Side-chain swaps in a nanobody against the PpiC domain of SurA

The starting design is a 119-residue nanobody that lays its CDR2, its CDR3 and part of its framework against the PpiC domain of the chaperone SurA from Cupriavidus metallidurans. All structures and binding outcomes described here are computed, not measured. Residues are numbered sequentially along each chain, without an antibody numbering scheme.

Target: PTEFNVAQILVRVPEDASDAQKAQLKTKAEGLLKQVQGGADFAELAKANSEAPEASQGGSLGFREIGRLPAVFANAVVDLQPGAVVPEVLESANGFHVVKLVS

Starting design: QVQLQESGGGLVQAGGSLRLSCAASGITSDIALMAWYRQTPGKQRERIAIIFSDGDTFYVDSVKGRFTISRDDAKNTMYLQMNSLIPEDTAVYYCNLGIIDGDKFKRFWGRGTQVTVSS

Predicted structure:
Amino acid sequence: PTEFNVAQILVRVPEDASDAQKAQLKTKAEGLLKQVQGGADFAELAKANSEAPEASQGGSLGFREIGRLPAVFANAVVDLQPGAVVPEVLESANGFHVVKLVS
Amino acid sequence: QVQLQESGGGLVQAGGSLRLSCAASGITSDIALMAWYRQTPGKQRERIAIIFSDGDTFYVDSVKGRFTISRDDAKNTMYLQMNSLIPEDTAVYYCNLGIIDGDKFKRFWGRGTQVTVSS
């Protein structure tokens, strides 16, 4: 298959956030990652917590070819097994991401 | 038929440098990603560097700052510049390509090249 179904939970970091605010937001994202690793339903956590537009859809970005994913996500998921969560919080200009390869 | 040929491996003293090359032939589609993996006996193959078609690169922490991946799309060739080598870098290094061929994403592997770093 040429397509990957990747889902995210975004914790936004405002552009004017202080270093302390950024650290708190990273800790929030890391807490969400720990909940998922502990068995929490990723889609429900995304609906409750994600600040990305796809939050109401459980965080799913839909099926995308590897070349159409943001490179940070593609790098994190290309060698994962379906169903796995990226084991670390990812950072982008928008903030911190908890990312899962749904399929 | 896509074929990959690694070169540039060998024996080097700790602190030294090597440059690995991976030349691809039979390419008829765009290469979406190029990557280097390495494997020591008894361990699973580890991806250490990857470069995407937009030029973005990613490295594992153990090689960041020492290794640089690059690609030359005109020649369908990628490179791994390996500096400040340490004995822990001793492994077989494999190149890997990810190619979108029609509606299929295909991964191709080289045969590997041995890198041995002596103290």
């Amino acid at each position: 298959p040429t397509e990957f179904n990747v889902a995210q939970i975004l914790v936004r970091v405002p552009e004017d956030a202080s270093d302390a605010q950024k650290a708190q937001l990273k800790t929030k994202a890391e807490g969400l990652l720990k909940q998922v690793q502990g068995g929490a339903d990723f889609a429900e956590l995304a609906k409750a917590n994600s600040e990305a537009p796809e939050a109401s859809q459980g965080g799913s970005l839909g099926f995308r070819e590897i070349g159409r994913l943001p490179a940070v996500f593609a790098n994190a998921v290309v060698d994962l097994q379906p169903g796995a969560v990226v084991p670390e919080v990812l950072e982008s200009a928008n903030g911190f991401h908890v990312v899962k390869l749904v399929s | 038929q896509v074929q990959l040929q690694e070169s540039g491996g060998g024996l080097v003293q700790a602190g030294g440098s090597l440059r690995l090359s991976c030349a691809a032939s039979g390419i008829t589609s765009d290469i979406a990603l190029m990557a280097w993996y390495r494997q020591t006996p008894g361990k699973q193959r580890e991806r250490i560097a990857i470069i995407f078609s937009d030029g973005d690169t990613f490295y594992v922490d153990s090689v960041k700052g020492r290794f640089t991946i690059s690609r030359d799309d005109a020649k369908n060739t990628m490179y791994l510049q390996m500096n400040s080598l340490i004995p822990e870098d001793t492994a077989v290094y494999y190149c890997n390509l990810g190619i979108i061929d029609g509606d299929k994403f295909k991964r191709f592997w080289g045969r590997g090249t041995q890198v041995t770093v002596s103290s």

The site is a largely helical stretch of the target, from E65 to D79, together with its N-terminus. In the binder's framework, Y37 and R47 engage target D79, and R47 also hydrogen bonds to target N75. From CDR2, F52, D56 and F58 cover target A71, V72, A74 and N75 between them. In CDR3, I100 rests on target E65, the D103 backbone hydrogen bonds to target T2, F105 lies against target T2, F4 and I66, and R107 forms a salt bridge with target D79. Each mutant carries one or more swaps in the binder and is made from, and compared with, the best design so far, called the working design.

Predicted affinity following A32N is essentially unchanged. In CDR1, the alanine only grazes target I66, whereas the longer asparagine packs against it. Meanwhile binder D103 loses its backbone hydrogen bond to target T2, so gain and loss may cancel. The swap is not kept.

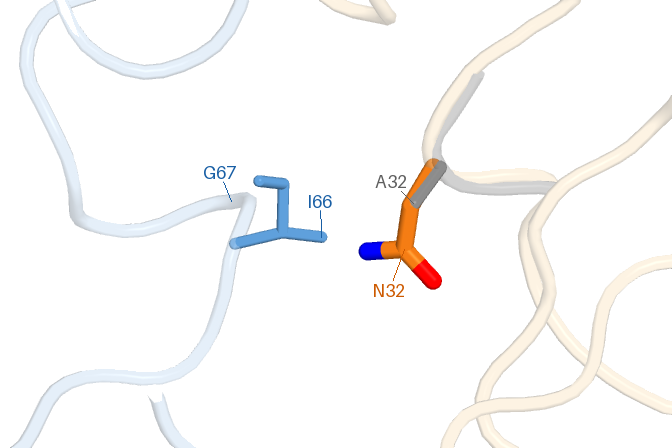
Close-up of A32N beside target I66 and G67, with the old side chain gray, the new one orange and target residues blue. Only one of the repeated predictions is pictured each time, with dashes for its possible hydrogen bonds; some don't hold up in repeat predictions, and the text doesn't count them.

For A32V, D103Y and R107Y together, the model gives severely impaired binding. No reliable pose emerges, so the new contacts are unknown. Tyrosine at binder position 107 cannot form the salt bridge to target D79, a plausible cost, although the other swaps, near target I66 and T2, may contribute.

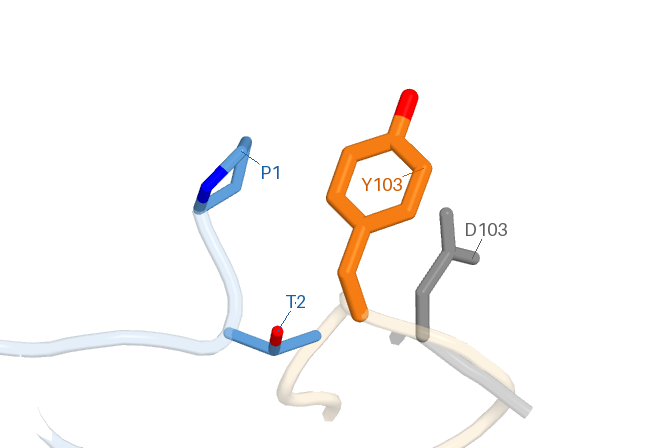
Close-up of D103Y with target P1 and T2.

The mutant with F52E, K104T and R107K is expected to bind much worse. The model cannot place it with confidence. Glutamate puts a charge where binder F52 covered target A74 and N75, and burying a charge is generally costly. The other swaps alter a glancing contact with target T2 and shorten the cation facing target D79, and their effects cannot be separated here.

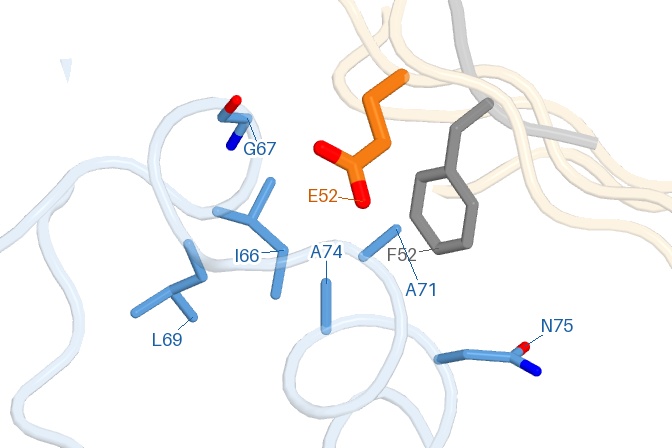
Close-up of F52E with target I66, G67, L69, A71, A74 and N75.

For F52Y, D56V and F105V, the predicted call is a steep reduction in binding. Again there is no dependable pose. Two swaps alter the CDR2 surface over target A71, A74 and N75, while the third removes the ring lying on target T2, F4 and I66. Valine is hydrophobic but may be too short to stand in for that ring.

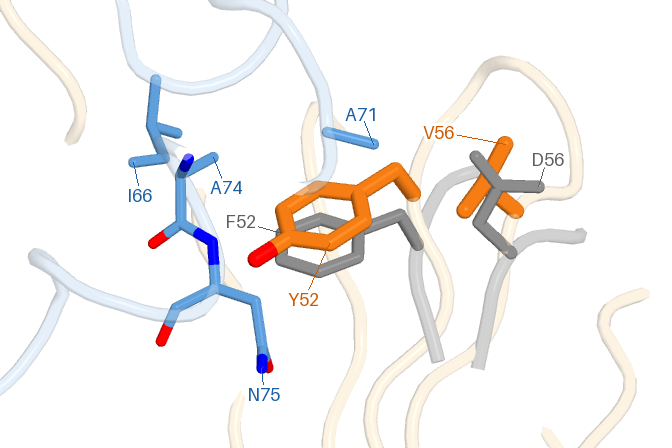
Close-up of F52Y and D56V with target I66, A71, A74 and N75.

The modelled interaction suffers with I100N and F105S. Both put polar groups in place of nonpolar CDR3 side chains, which previously rested on target E65 and on the patch around target F4 and I66. The pose is uncertain, but serine would be expected to leave that greasy patch poorly covered.

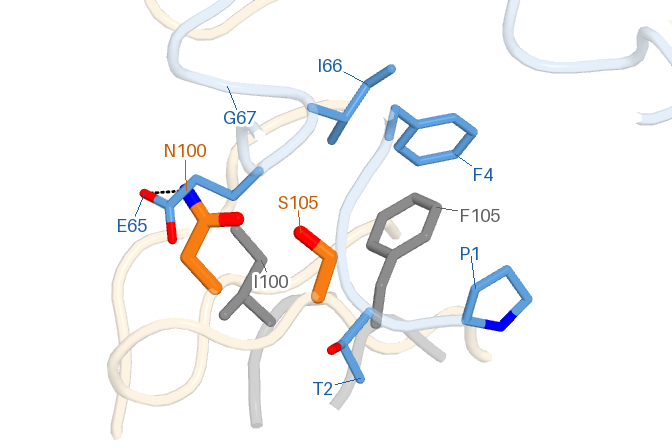
Close-up of I100N and F105S with target P1, T2, F4, E65, I66 and G67.

Introducing I50V sharply lowers predicted affinity. In CDR2, the isoleucine makes only marginal contact with target N75 and V78, yet removing a methyl group leaves no credible pose. The contacts do not explain so large an effect, though the residue might support its neighbors. The starting design remains the working design.

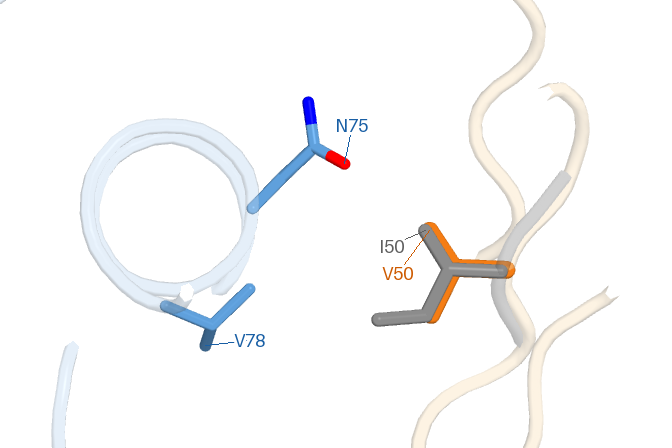
Close-up of I50V with target N75 and V78.

Computed affinity following S53L and K104D turns out higher. Binder position 53 has no steady target contact before or after, and position 104 goes from brushing target T2 to brushing P1 and T2. Binder D103 also loses its backbone hydrogen bond to target T2. These contacts offer no clear explanation, and neither swap can be credited alone. Both enter the working design.

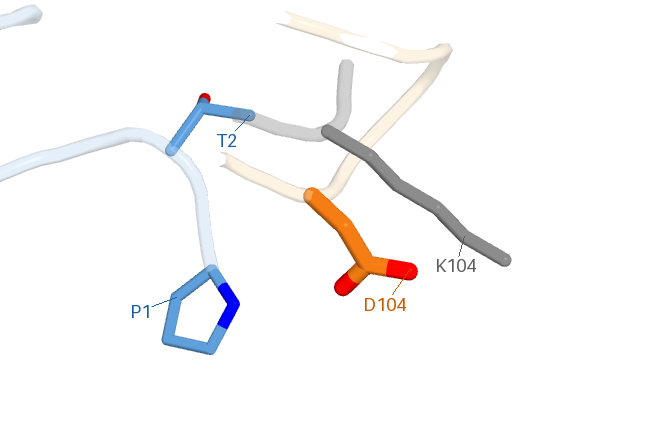
Close-up of K104D with target P1 and T2.

Model output for I50L, I100H and F105N shows heavily impaired binding. No trustworthy pose is found. The swaps disturb binder I100 on target T2 and E65, replace the ring on target F4 and I66 with an amide, and reshape binder position 50, which has already proved sensitive. Any of these could be responsible.

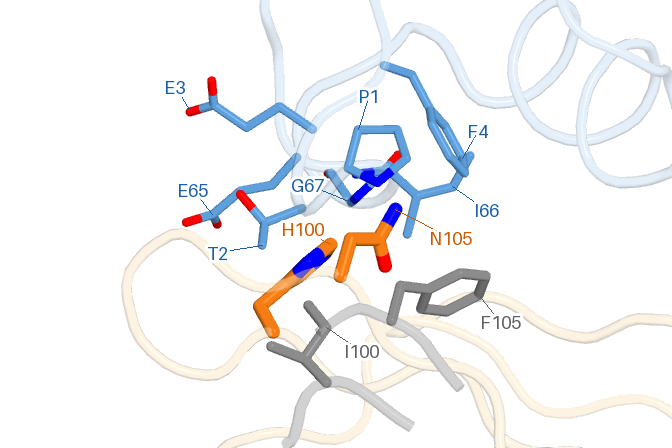
Close-up of I100H and F105N with target P1, T2, E3, F4, E65, I66 and G67.

The I100T mutant is predicted to bind better. The isoleucine packed on target T2 and E65, and the threonine keeps only T2. A smaller, partly polar side chain may suit this spot because it no longer holds hydrocarbon against the glutamate. The asparagine and histidine tried here came with other swaps and cannot test that idea. I100T is carried forward.

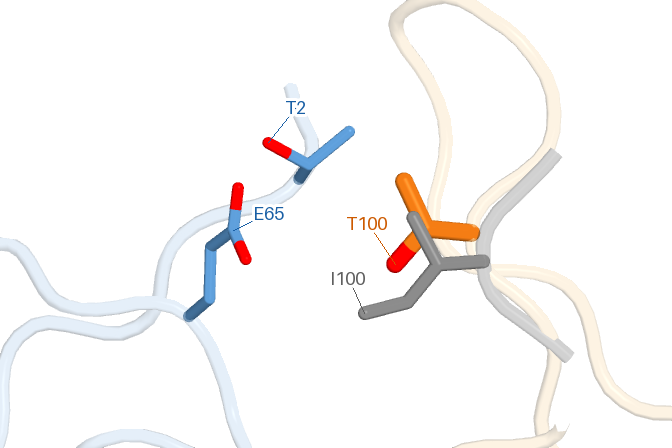
Close-up of I100T with target T2 and E65.

With F58V, D104A and F105L, the prediction is a large loss of binding. The mutant has no well-defined pose. Besides trimming the peripheral binder D104, it loses the ring over target A71, V72 and N75 and the ring over target F4 and I66. Smaller aliphatic side chains may cover these surfaces too sparsely.

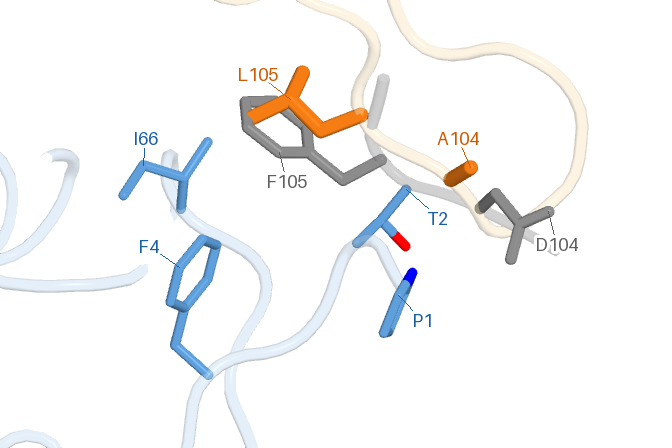
Close-up of D104A and F105L with target P1, T2, F4 and I66.

The predicted interaction suffers badly with R107Q. The salt bridge to target D79 disappears, and the binder adopts a different pose in which the glutamine lies against target K28. Glutamine is long and polar but neutral, so this single swap suggests that the positive charge helps hold the binder at its site.

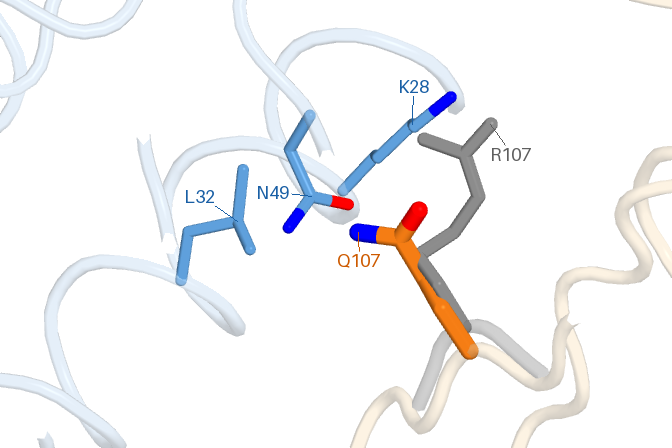
Close-up of R107Q with target K28, L32 and N49, the earlier binder superimposed on this mutant's pose.

Introducing L33Y greatly lowers the expected affinity. In CDR1, both leucine and tyrosine pack on target V78. However, binder T100 shifts from target T2 to E65, and binder F105 picks up target T2. The bulkier ring may displace CDR3, although these modest shifts do not fully account for the drop.

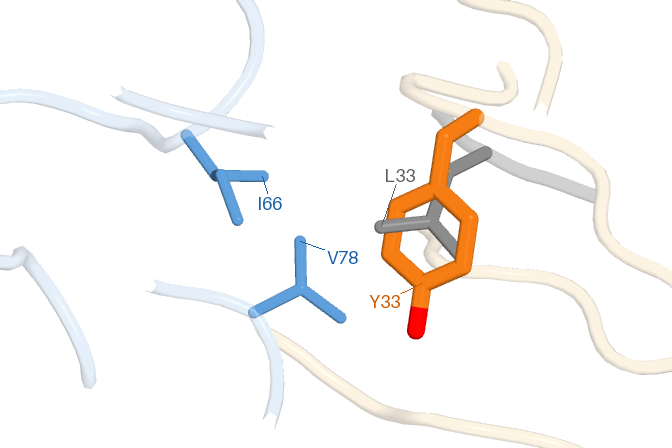
Close-up of L33Y with target I66 and V78.

Predicted affinity following L33F, D104F and R107N is far lower. The binder takes up another pose: F33 leaves target V78 for Q24, L25 and K28, F104 skims target K34, and N107 hydrogen bonds to target N49 instead of pairing with D79. An aromatic ring at binder position 33 and a neutral amide at 107 have each been damaging alone, so both may contribute. The working design still carries only S53L, I100T and K104D.

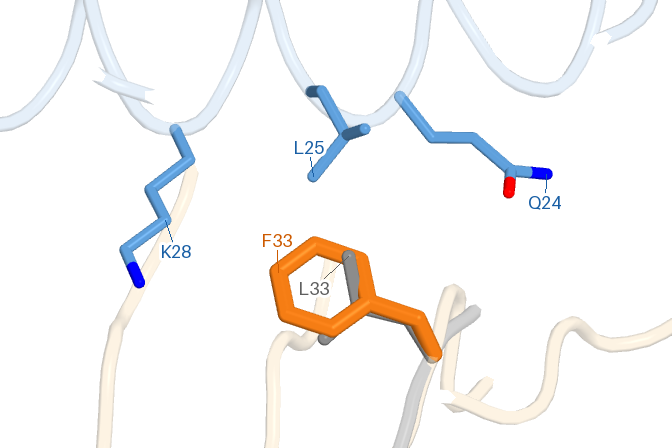
Close-up of L33F with target Q24, L25 and K28, the earlier binder superimposed on this mutant's pose.

For F52T, the model gives improved binding. The phenylalanine lay on target A74 and N75, whereas the threonine sits against G67 and A71. Binder L33 now reaches target I66, and binder R47 and I50 pack on target N75, although binder Y37 loses its hydrogen bond to target D79. A compact, neutral side chain seems to let the binder settle closer to the helix, which the glutamate and tyrosine tried earlier might not allow. F52T joins the working design.

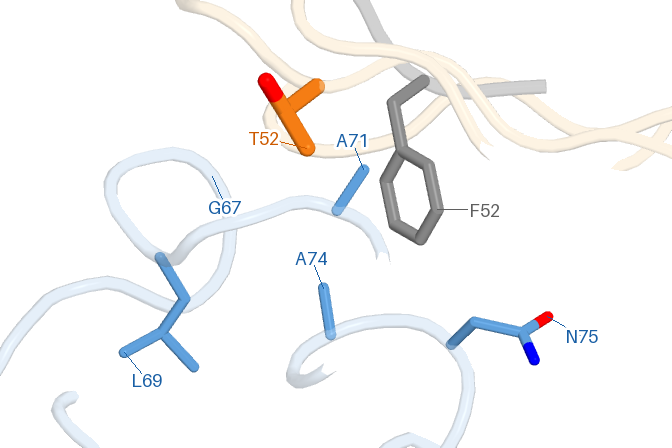
Close-up of F52T with target G67, L69, A71, A74 and N75.

The D104T mutant is expected to bind about equally well. Either side chain only brushes target T2, and binder F105 loses its contact with target F4 at no evident cost. A negative charge at binder position 104 therefore appears unnecessary. The aspartate stays.

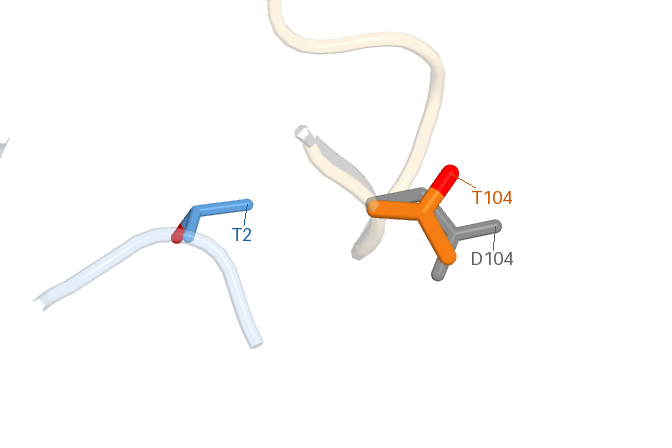
Close-up of D104T with target T2.

For A32N, D54T and G102S, the predicted call is enhanced binding. Where the alanine skirted target E65, I66 and G67, the asparagine hydrogen bonds to E65 and to the backbone of I66 and G67, packing on the latter pair as well. Binder T54 still packs on target R68 but gives up the aspartate's salt bridge. Binder position 102 remains at the fringe of target T2, and F105 gains a backbone hydrogen bond with target P1. The asparagine's bonds are an appealing explanation, but A32N alone made no difference in the starting design, so any benefit may depend on the accompanying or intervening swaps. All three are kept.

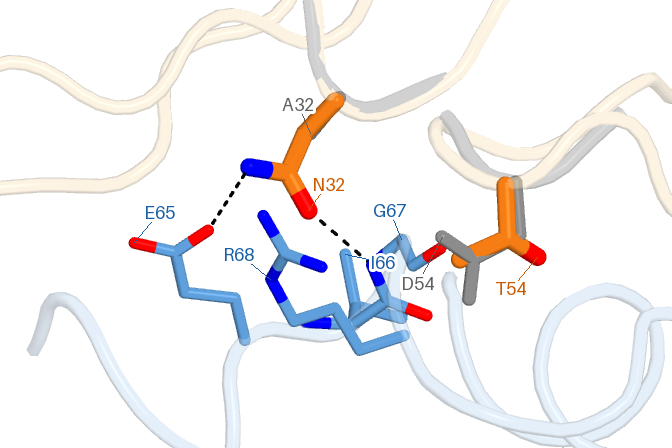
Close-up of A32N and D54T with target E65, I66, G67 and R68.

The modelled interaction suffers greatly with T52G, D56F and F58V. Binder G52 hardly reaches target G67, F56 spreads over target G67, A71 and A74 but forfeits the hydrogen bond to the A71 backbone, and V58 no longer touches target V72. Binder N32 also loses its packing on target I66 and G67, and F105 on target V78. Binder Y37 regains its bond to target D79, and R47 and I50 reach target V78, but this apparently cannot offset the looser fit elsewhere. The working design is unchanged.

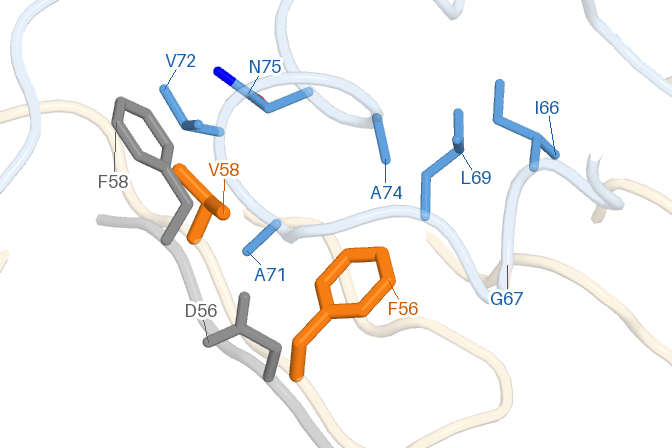
Close-up of D56F and F58V with target I66, G67, L69, A71, V72, A74 and N75.

Introducing R107K leaves predicted affinity about the same. Lysine preserves the salt bridge to target D79 and trades packing on target V78 for a hydrogen bond to its backbone. Set beside R107Q, this suggests that charge matters more than the particular side chain, and that R107K was probably not the main problem when combined with F52E and K104T. The arginine is retained.

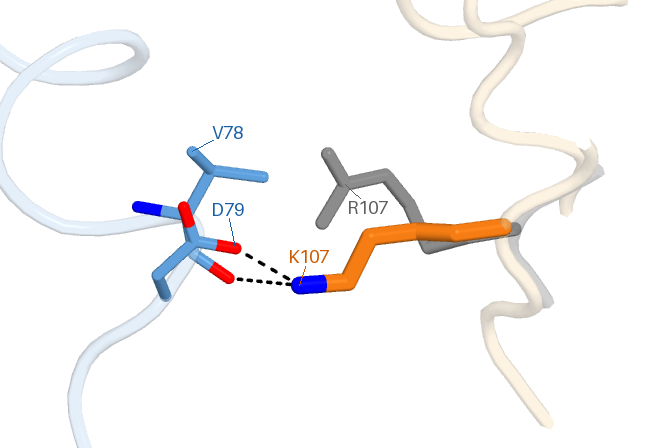
Close-up of R107K with target V78 and D79.

The best design overall carries A32N, F52T, S53L, D54T, I100T, G102S and K104D. It is predicted to bind far better than the starting design, with a confidently modelled interface. Binder L53, initially without steady contact, now packs on target G67 and R68 and forms a backbone hydrogen bond with G67.

Final design: QVQLQESGGGLVQAGGSLRLSCAASGITSDINLMAWYRQTPGKQRERIAIITLTGDTFYVDSVKGRFTISRDDAKNTMYLQMNSLIPEDTAVYYCNLGITDSDDFKRFWGRGTQVTVSS

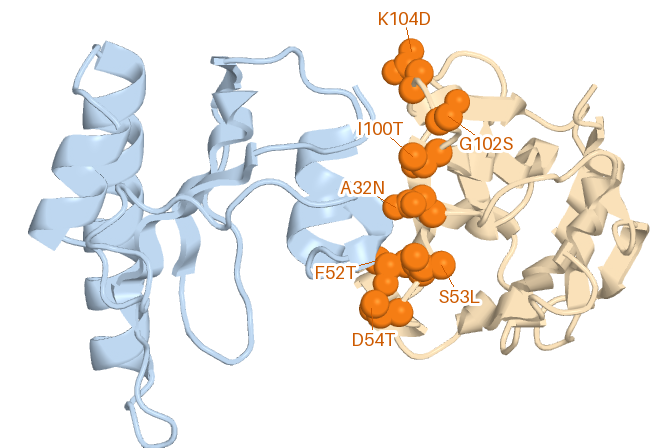
The whole final complex, with the target pale blue, the binder pale orange and side chains that differ from the start as orange spheres.

The predictions favor a binder that meets target D79 with positive charge, from arginine or lysine at position 107 alongside framework R47. Along the target's helical face they favor a close fit: threonine at binder position 52 against target G67 and A71, leucine at 33 against target I66 and V78, and isoleucine at 50 against target N75. The best design also offers hydrogen bonds from N32 to target E65, I66 and G67 and from D56 to the target A71 backbone, and it prefers threonine to isoleucine at position 100, beside target T2. Phenylalanines are best kept at binder position 58, over target A71, V72 and N75, and at 105, over target F4, I66 and V78, although neither was swapped alone. Binder position 104 accepts aspartate or threonine. The predictions argue against a neutral side chain at binder position 107, an aromatic ring at 33, a shorter side chain at 50, and combinations that strip away either phenylalanine.